The target is a Bradyrhizobium protein containing a twin-arginine translocation signal domain, and the sequence here may be only one domain of it.

Target: MSNAVTPGATVTLAQNLIDSPTTKPSRRAFLSAAVFAAAGTALSAGDGVAVEGKPDPIFAVIERHRAAYAAYDATLGEDELEERIPFELRQSSFFDAQRGDPHWRVPTDHPDWIAHIEESARAQCEEEEAATELVSTEGLTPAGAVALLAYARDREDRGDQWPNFEEGSWLYLMLCRAVEALAVSA

Starting design, a 63-residue minibinder with two helices: MKKKELSKEELKKKVEELREEAEELMKTYKELYYEEGGKDQSKEKLIEFIEKLEEELIKAMKK

A model of the two together, with the target as the first chain:
């Protein structure tokens, strides 16, 4: 990773969240490619025990992610903090906090900045977990698959970013879940 | 018209074709990502495919 902030040339992909280039922590999570959990890490979270009425858990998973994203989005308005807090007291790192690096906190920072970074990192991690659950939920009913597709489309229309840098991976897996739902509805 | 139900094998083939189409769509999405106008073009194709899937799923719900 270089410090080169591409001067906005062709970085239109994440344009909505990059209009604040100053000290704002990048939403870009570090990518451990394996963290995308499609490979058996936390994928067994599916609660297949609903034998019974076969309620489709995807509806609750969608609402969990919607709430998690809203909570994270609420932490992104840093303008007031940046007006109040001198740059030298805003050195604690969102990126390090997000990945659990215990050195993320600079003890001499303004306490409001430290609290902000801590909450933003917590909220982003919850949003990432909820997004992982979206693509890990198997056995969608046709109605659940329609709901998932509508949710994904709505987010794309608004330009909302998914947790990783390459949003296509999330979309591809959601499309696959919907195709699978069609297969079993036969 | 009385729609002939697809056999299990015919449905599996249709699903595999849709999966391959989704894979090609996402590959194209990544390739066009940095091109002028490519993001908008890719989104349009993505939405078209999503609508196609929604229609098929809705048909499945009616059965």
């Amino acid at each position: 990773m270089s410090n080169a902030v591409t001067p906005g040339a062709t970085v239109t992909l994440a344009q909505n969240l990059i209009d604040s280039p100053t000290t704002k922590p990048s939403r870009r999570a570090f990518l451990s490619a394996a963290v995308f959990a499609a490979a058996g890490t936390a994928l067994s979270a599916g609660d297949g025990v609903a034998v019974e009425g076969k309620p489709d858990p995807i509806f609750a998973v969608i609402e969990r992610h919607r709430a998690a994203y809203a909570a994270y989005d609420a932490t992104l308005g840093e303008d007031e903090l940046e007006e109040r807090i001198p740059f030298e007291l805003r050195q604690s790192s969102f990126f390090d906090a997000q990945r659990g690096d215990p050195h993320w906190r600079v003890p001499t920072d303004h306490p409001d900045w430290i609290a902000h970074i801590e909450e933003s990192a917590r909220a982003q991690c919850e949003e990432e977990e909820a997004a992982t659950e979206l693509v890990s939920t198997e056995g969608l009913t046709p109605a659940g698959a329609v709901a998932l597709l509508a949710y994904a489309r709505d987010r794309e229309d608004r330009g909302d970013q998914w947790p990783n840098f390459e949003e296509g991976s999330w979309l591809y897996l959601m499309l696959c879940r919907a195709v699978e739902a069609l297969a079993v509805s036969a | 018209m009385k729609k002939k139900e697809l056999s299990k094998e015919e449905l599996k083939k249709k699903v595999e074709e849709l999966r391959e189409e989704a894979e090609e769509l996402m590959k194209t999405y990544k390739e066009l990502y940095y091109e002028e106008g490519g993001k908008d073009q890719s989104k349009e194709k993505l939405i078209e495919f999503i609508e196609k899937l929604e229609e098929e799923l809705i048909k499945a719900m009616k059965k």

The site is mostly helical. It includes nonpolar target residues such as P142, V146, L149, L175, V179 and L182, the charged R153, E156, D157 and E180, and a loop around F165. All structures and binding verdicts below come from computation rather than experiment.

Each variant is built on, and compared with, the best design so far, the incumbent. Every swap is in the binder. Residues numbered above 63 are the target's, and the rest are the binder's unless stated otherwise.

## Variant 1: positions 15, 22, 57, 60

Swapping V to F at position 15, A to V at 22, L to M at 57 and A to T at 60 greatly reduces predicted binding. In the incumbent, V15 rests against V179 and A183, A22 meets L175, and L57 nestles among P142, A145, V146, A181 and L182. The variant cannot be placed reliably on the target. Larger side chains may crowd the interface, but no single swap can be blamed.

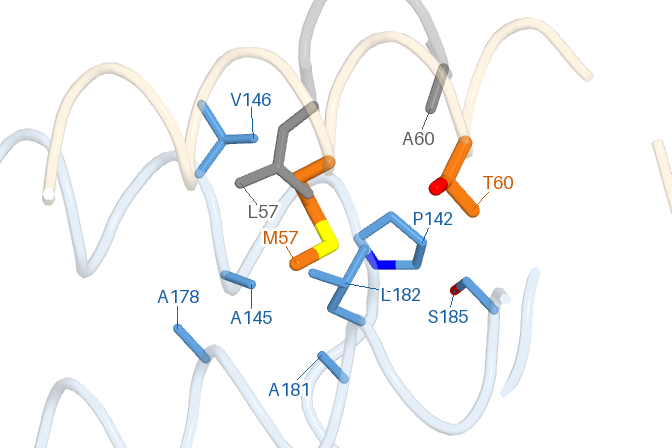
The swaps at 57 and 60 near target P142, L182 and S185, with old side chains gray, new ones orange and target residues blue. These views use one predicted model apiece and draw its polar contacts as dashes; the text follows the consensus of the predictions, so the two can differ.

## Variant 2: positions 30, 51, 54, 57

K to L at position 30, E to G at 51, E to A at 54 and L to I at 57 are together expected to hurt. Alanine gives up E54's salt bridge to R153, while I57 gains A178 but loses A145 and A181. The light contacts at 30 and 51 disappear too. The lost charge pair is a plausible cause, though glycine may also destabilize the helix.

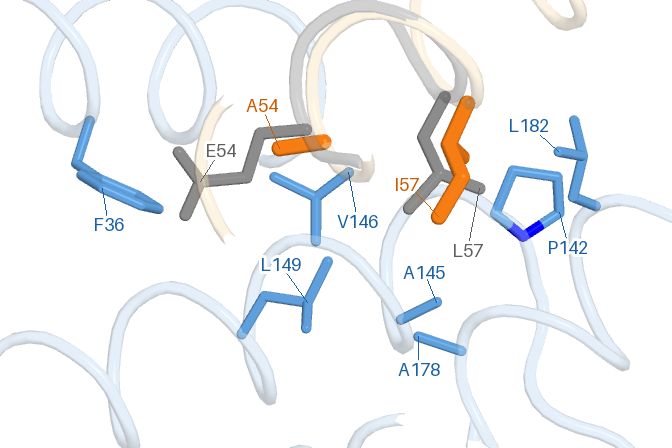
The swaps at 54 and 57 near target V146, L149 and L182, with the old binder overlaid on the new pose.

## Variant 3: positions 26, 39, 54, 57

Predicted affinity drops sharply with M to G at position 26, K to A at 39, E to Y at 54 and L to F at 57. M26 normally covers G168, L171, Y172 and L175, which glycine has no side chain to do, and tyrosine cannot replace E54's charge. With no dependable binding mode to inspect, these explanations remain inferences.

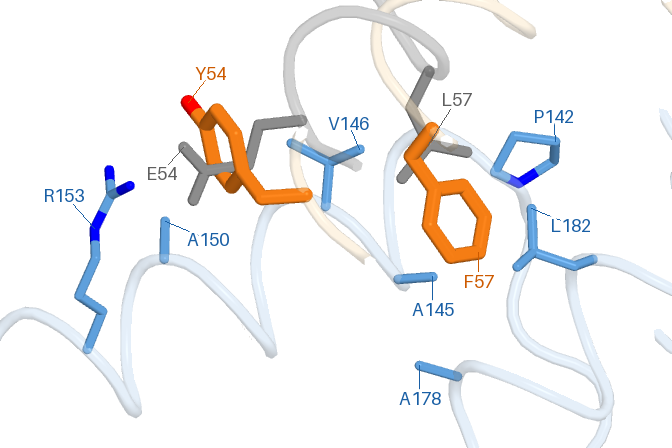
The aromatic swaps at 54 and 57 beside target V146, R153 and L182.

## Variant 4: position 57

On its own, L to V at position 57 is expected to reduce affinity. Valine keeps P142 and V146 but no longer reaches A145, A181 or L182, and new contacts from I50 and E51 to R153 do not compensate. This pocket seems to suit leucine's length and shape.

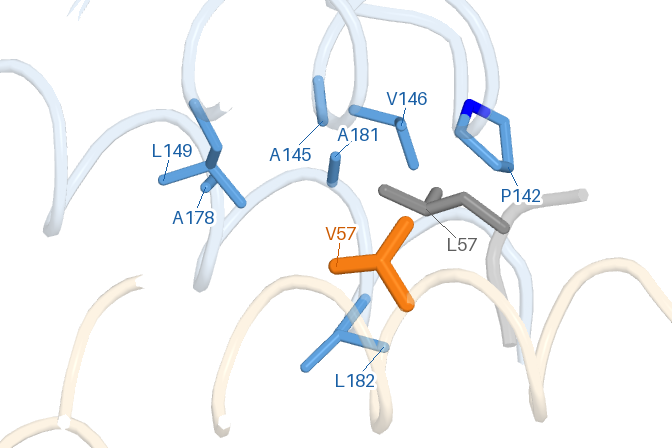
L to V at 57 among target P142, A145, V146, A181 and L182.

## Variant 5: position 47

With I to F at position 47, predicted binding is improved. Isoleucine meets only R153, whereas phenylalanine also spans E156 and D157, and neighboring L46 picks up L175. Charged side chains have nonpolar carbon stems, and the broad ring probably covers them better. This becomes the incumbent.

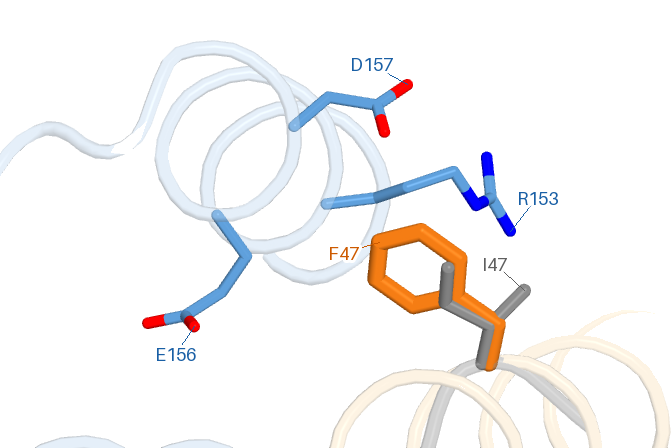
I to F at 47 beside target R153, E156 and D157.

## Variant 6: positions 23, 50, 54, 61

E to F at position 23, I to Y at 50, E to D at 54 and M to L at 61 are expected to hurt badly. The incumbent's E23 hydrogen-bonds to Y172, and I50 lies against L149 and R153. The variant has no trustworthy placement. Phenylalanine cannot make that hydrogen bond, tyrosine may be too bulky, and aspartate may fall short of R153.

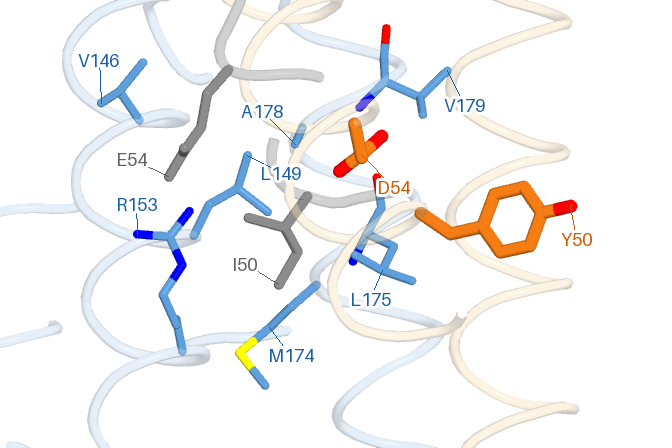
The swaps at 50 and 54 near target L149 and R153, overlaid on the earlier pose.

## Variant 7: positions 11, 34, 54, 56

Combining L to E at position 11, Y to H at 34, E to F at 54 and E to Q at 56 strongly decreases predicted affinity. It puts a charge where L11 touches nonpolar A183 and A186, and removes the acid at 54 that pairs with R153. Either could matter, but the modelled complex is too uncertain to say.

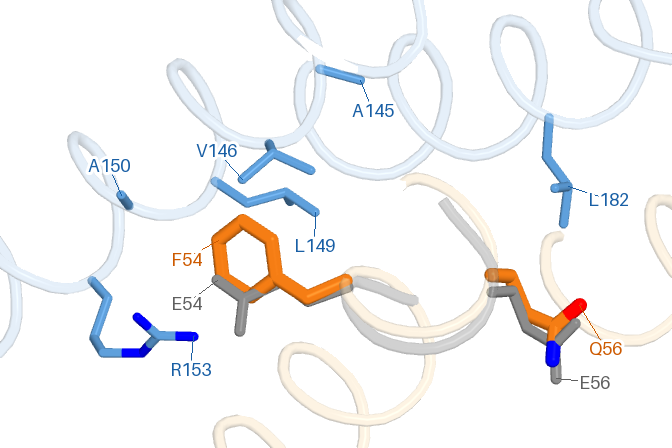
The swaps at 54 and 56 near target R153 and L182, overlaid on the earlier pose.

## Variant 8: positions 22, 53, 56, 57

Predicted binding is greatly reduced by A to K at position 22, L to F at 53, E to Q at 56 and L to Y at 57. In the incumbent, A22 sits against Y172 and L175, L53 against L149 and V179, and L57 in its pocket. Enlarging all three may hold the helices off the target, although no reliable pose shows this.

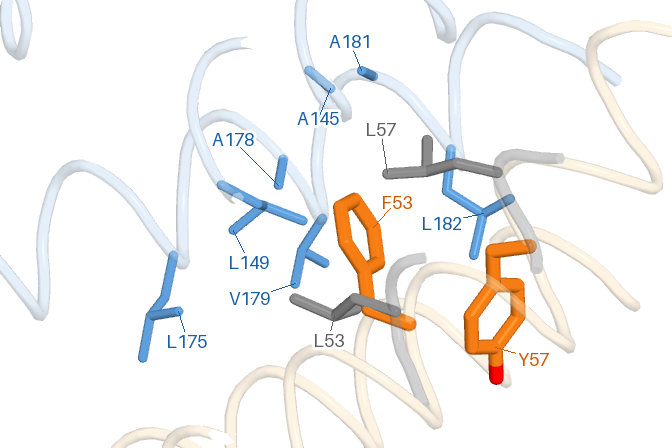
The aromatic swaps at 53 and 57 near target L149, V179 and L182, overlaid on the earlier pose.

## Variant 9: position 33

Y to F at position 33 leaves predicted binding essentially unchanged. Both rings contact F165 and E166, suggesting that the hydroxyl adds little. The incumbent keeps Y33.

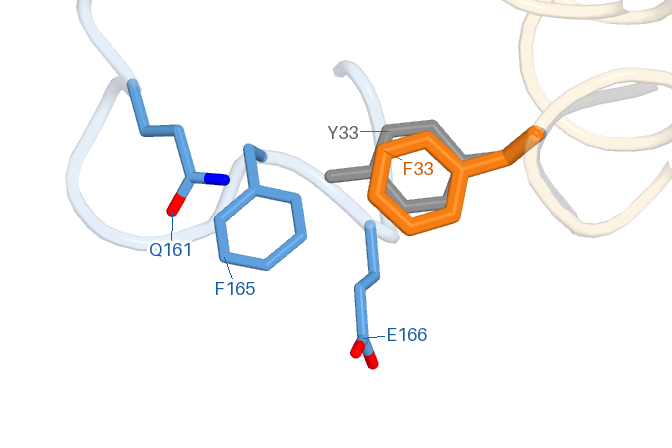
Y to F at 33 beside target F165 and E166.

## Variant 10: positions 29, 35, 51, 60

Y to M at position 29, E to Q at 35, E to D at 51 and A to V at 60 are expected to enhance affinity. Where E51 only grazes R153, D51 forms a salt bridge, and V60 adds S185 to alanine's contact with P142. M29 touches L171 more lightly than tyrosine, and Q35 makes no lasting contact. The gains at 51 and 60 look likeliest to help, but neither is isolated. All four swaps carry forward.

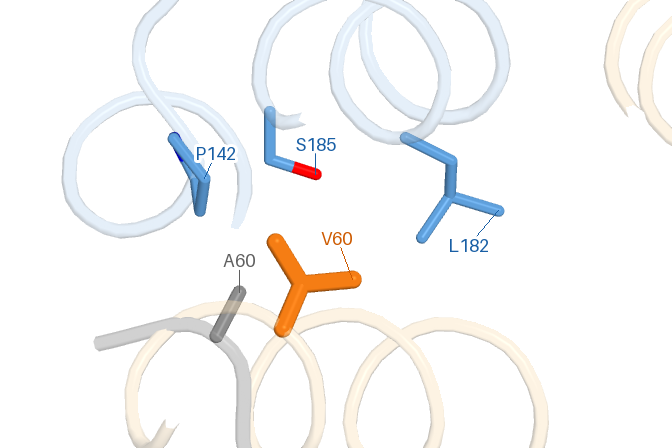
A to V at 60 near target P142, L182 and S185.

## Variant 11: positions 15, 23, 39, 49

Predicted affinity increases with V to A at position 15, E to K at 23, K to R at 39 and F to Y at 49. K23 keeps Y172 and adds E167, where a positive charge plausibly suits the acidic loop. M26 and K30 gain F165, and M29 settles onto L171. Meanwhile A15 eases off V179 and A183, R39 brushes target S20 and Q161, and Y49 retains L175. The credit belongs to the whole set, which enters the incumbent.

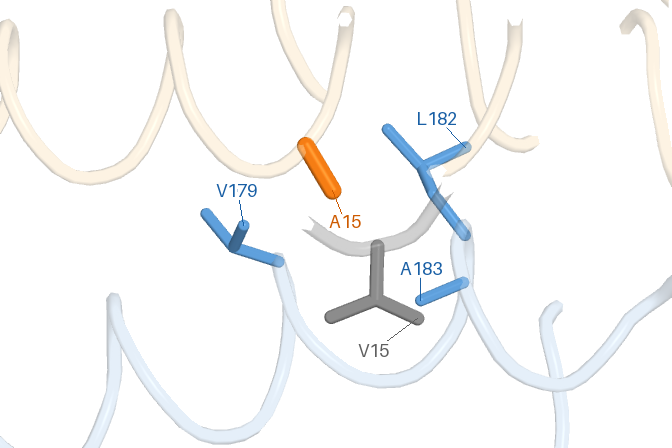
V to A at 15 near target V179, L182 and A183.

## Variant 12: positions 19, 39, 50, 53

Changing R to N at position 19, R to L at 39, I to T at 50 and L to I at 53 reduces predicted binding. N19 touches V179 but lacks arginine's contact with C176 and salt bridge to E180, and I53 loses L182. These losses may outweigh T50's new hydrogen bond to R153.

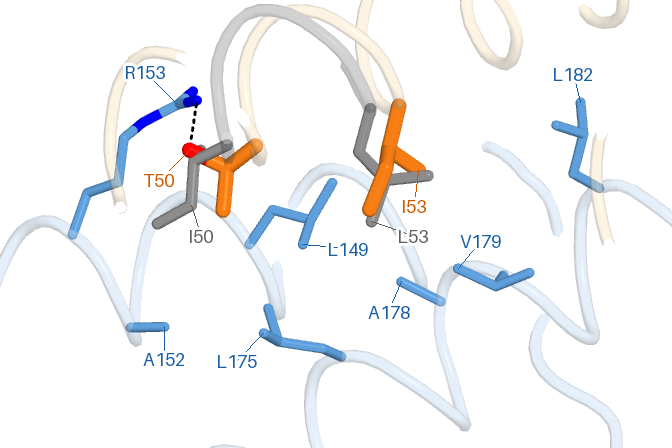
The swaps at 50 and 53 near target L149, R153 and L182.

## Variant 13: position 34

Y to A at position 34 is expected to make little difference. Neither residue holds a contact with the target in this background, so the ring appears dispensable. The swap is not kept.

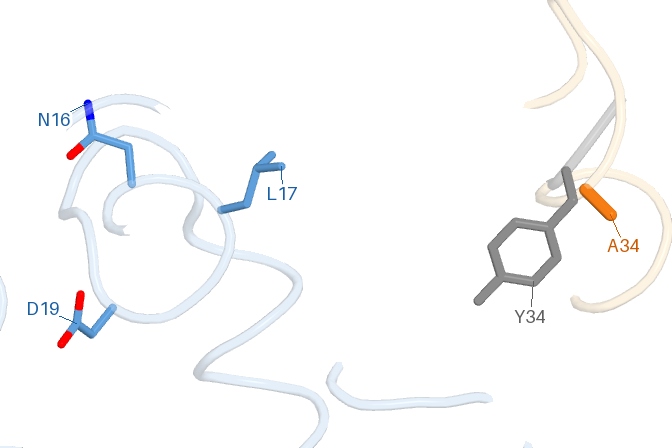
Y to A at 34 with target N16, L17 and D19.

## Variant 14: position 18

Predicted affinity holds about level with L to F at position 18. The ring keeps V179 and adds L182, so extra contact alone does not guarantee a gain. L18 stays.

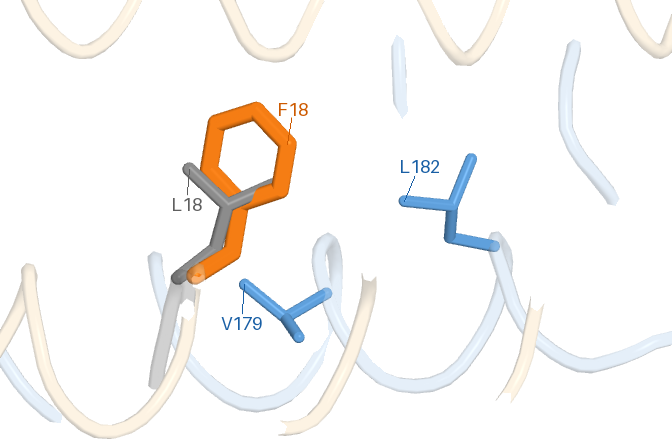
L to F at 18 beside target V179 and L182.

## Variant 15: positions 22, 50, 51, 61

A to Q at position 22, I to T at 50, D to E at 51 and M to I at 61 decrease predicted affinity. Q22 gains hydrogen bonds and reaches C176 and V179, and I61 adds V146. However, position 51 loses its salt bridge to R153, T50 trades R153 for L175, and R19 lets go of C176 and E180. Glutamine may displace R19, with the broken charge pairs costing more than the new contacts return.

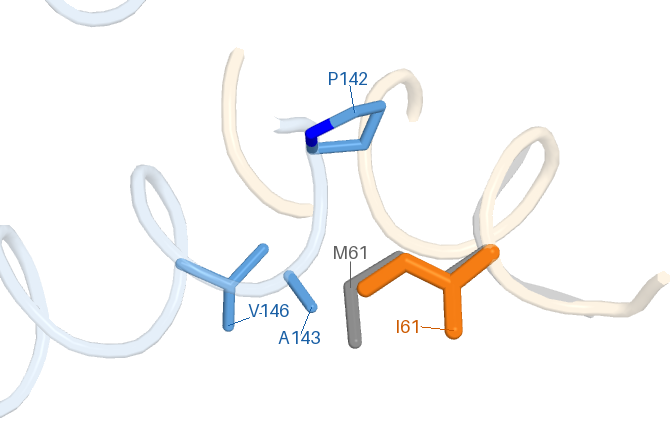
M to I at 61 near target P142, A143 and V146, with the old binder overlaid on the new pose.

## Variant 16: positions 18, 25, 46, 47

L to A at position 18, L to K at 25, L to F at 46 and F to Y at 47 are expected to reduce affinity severely. A18 still meets V179, but K25 loses leucine's faint touch on L175, and F46 trades E156 for W162. Y47 hydrogen-bonds to D157 instead of lying across E156 and D157. The whole binder shifts, perhaps to accommodate the larger side chains.

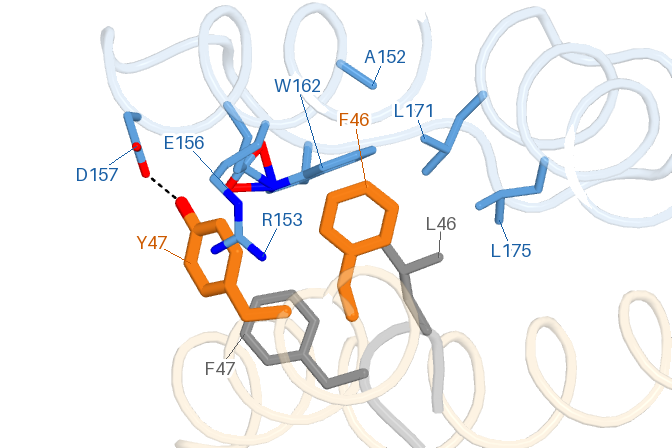
The swaps at 46 and 47 near target R153, E156, D157 and W162.

## Variant 17: position 61

After M to G at position 61, predicted binding is about the same. Methionine's contacts with P142 and A143 dwindle to a brush with P142, suggesting they contribute little. The incumbent stands.

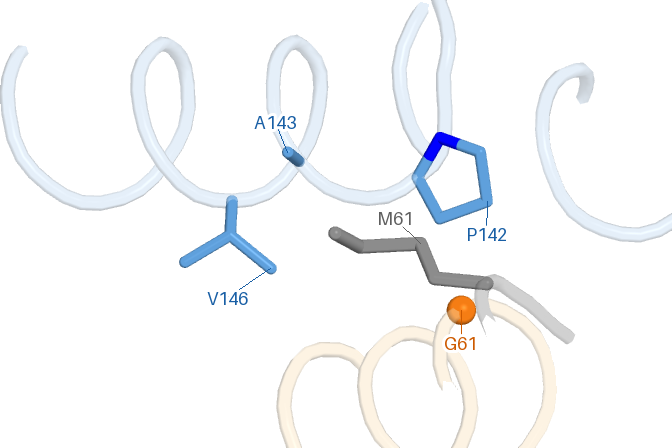
M to G at 61 near target P142, A143 and V146.

## The resulting design

Variant 11 is the best overall. It carries the swaps from variants 5, 10 and 11, with a confidently modelled interface and far better predicted binding than the start.

Final sequence: MKKKELSKEELKKKAEELREEAKELMKTMKELYYQEGGRDQSKEKLFEYIDKLEEELIKVMKK

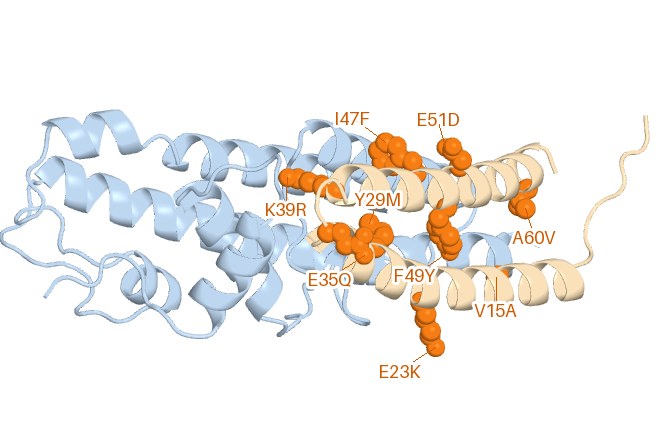
The final complex, with the target pale blue, the binder pale orange and side chains that differ from the start as orange spheres.

The predictions favor an aliphatic core, with I50, L53 and L57 against the target surface around L149, V179 and L182. The clearest single-swap evidence supports leucine over valine at 57, and phenylalanine over isoleucine at 47, across R153, E156 and D157. M26, M29 and a ring at 33 cover the region around F165, while V60 meets P142 and S185.

Around that core, they favor complementary charges, though this rests on combined swaps and modelled contacts: D51 and E54 for R153, R19 for E180, and lysines near D157, E166 and E167. Positions 34 and 61 tolerate trimming. The changes to avoid are shortening L57, breaking the salt bridges to R153 or E180, and adding bulk at several interface positions at once.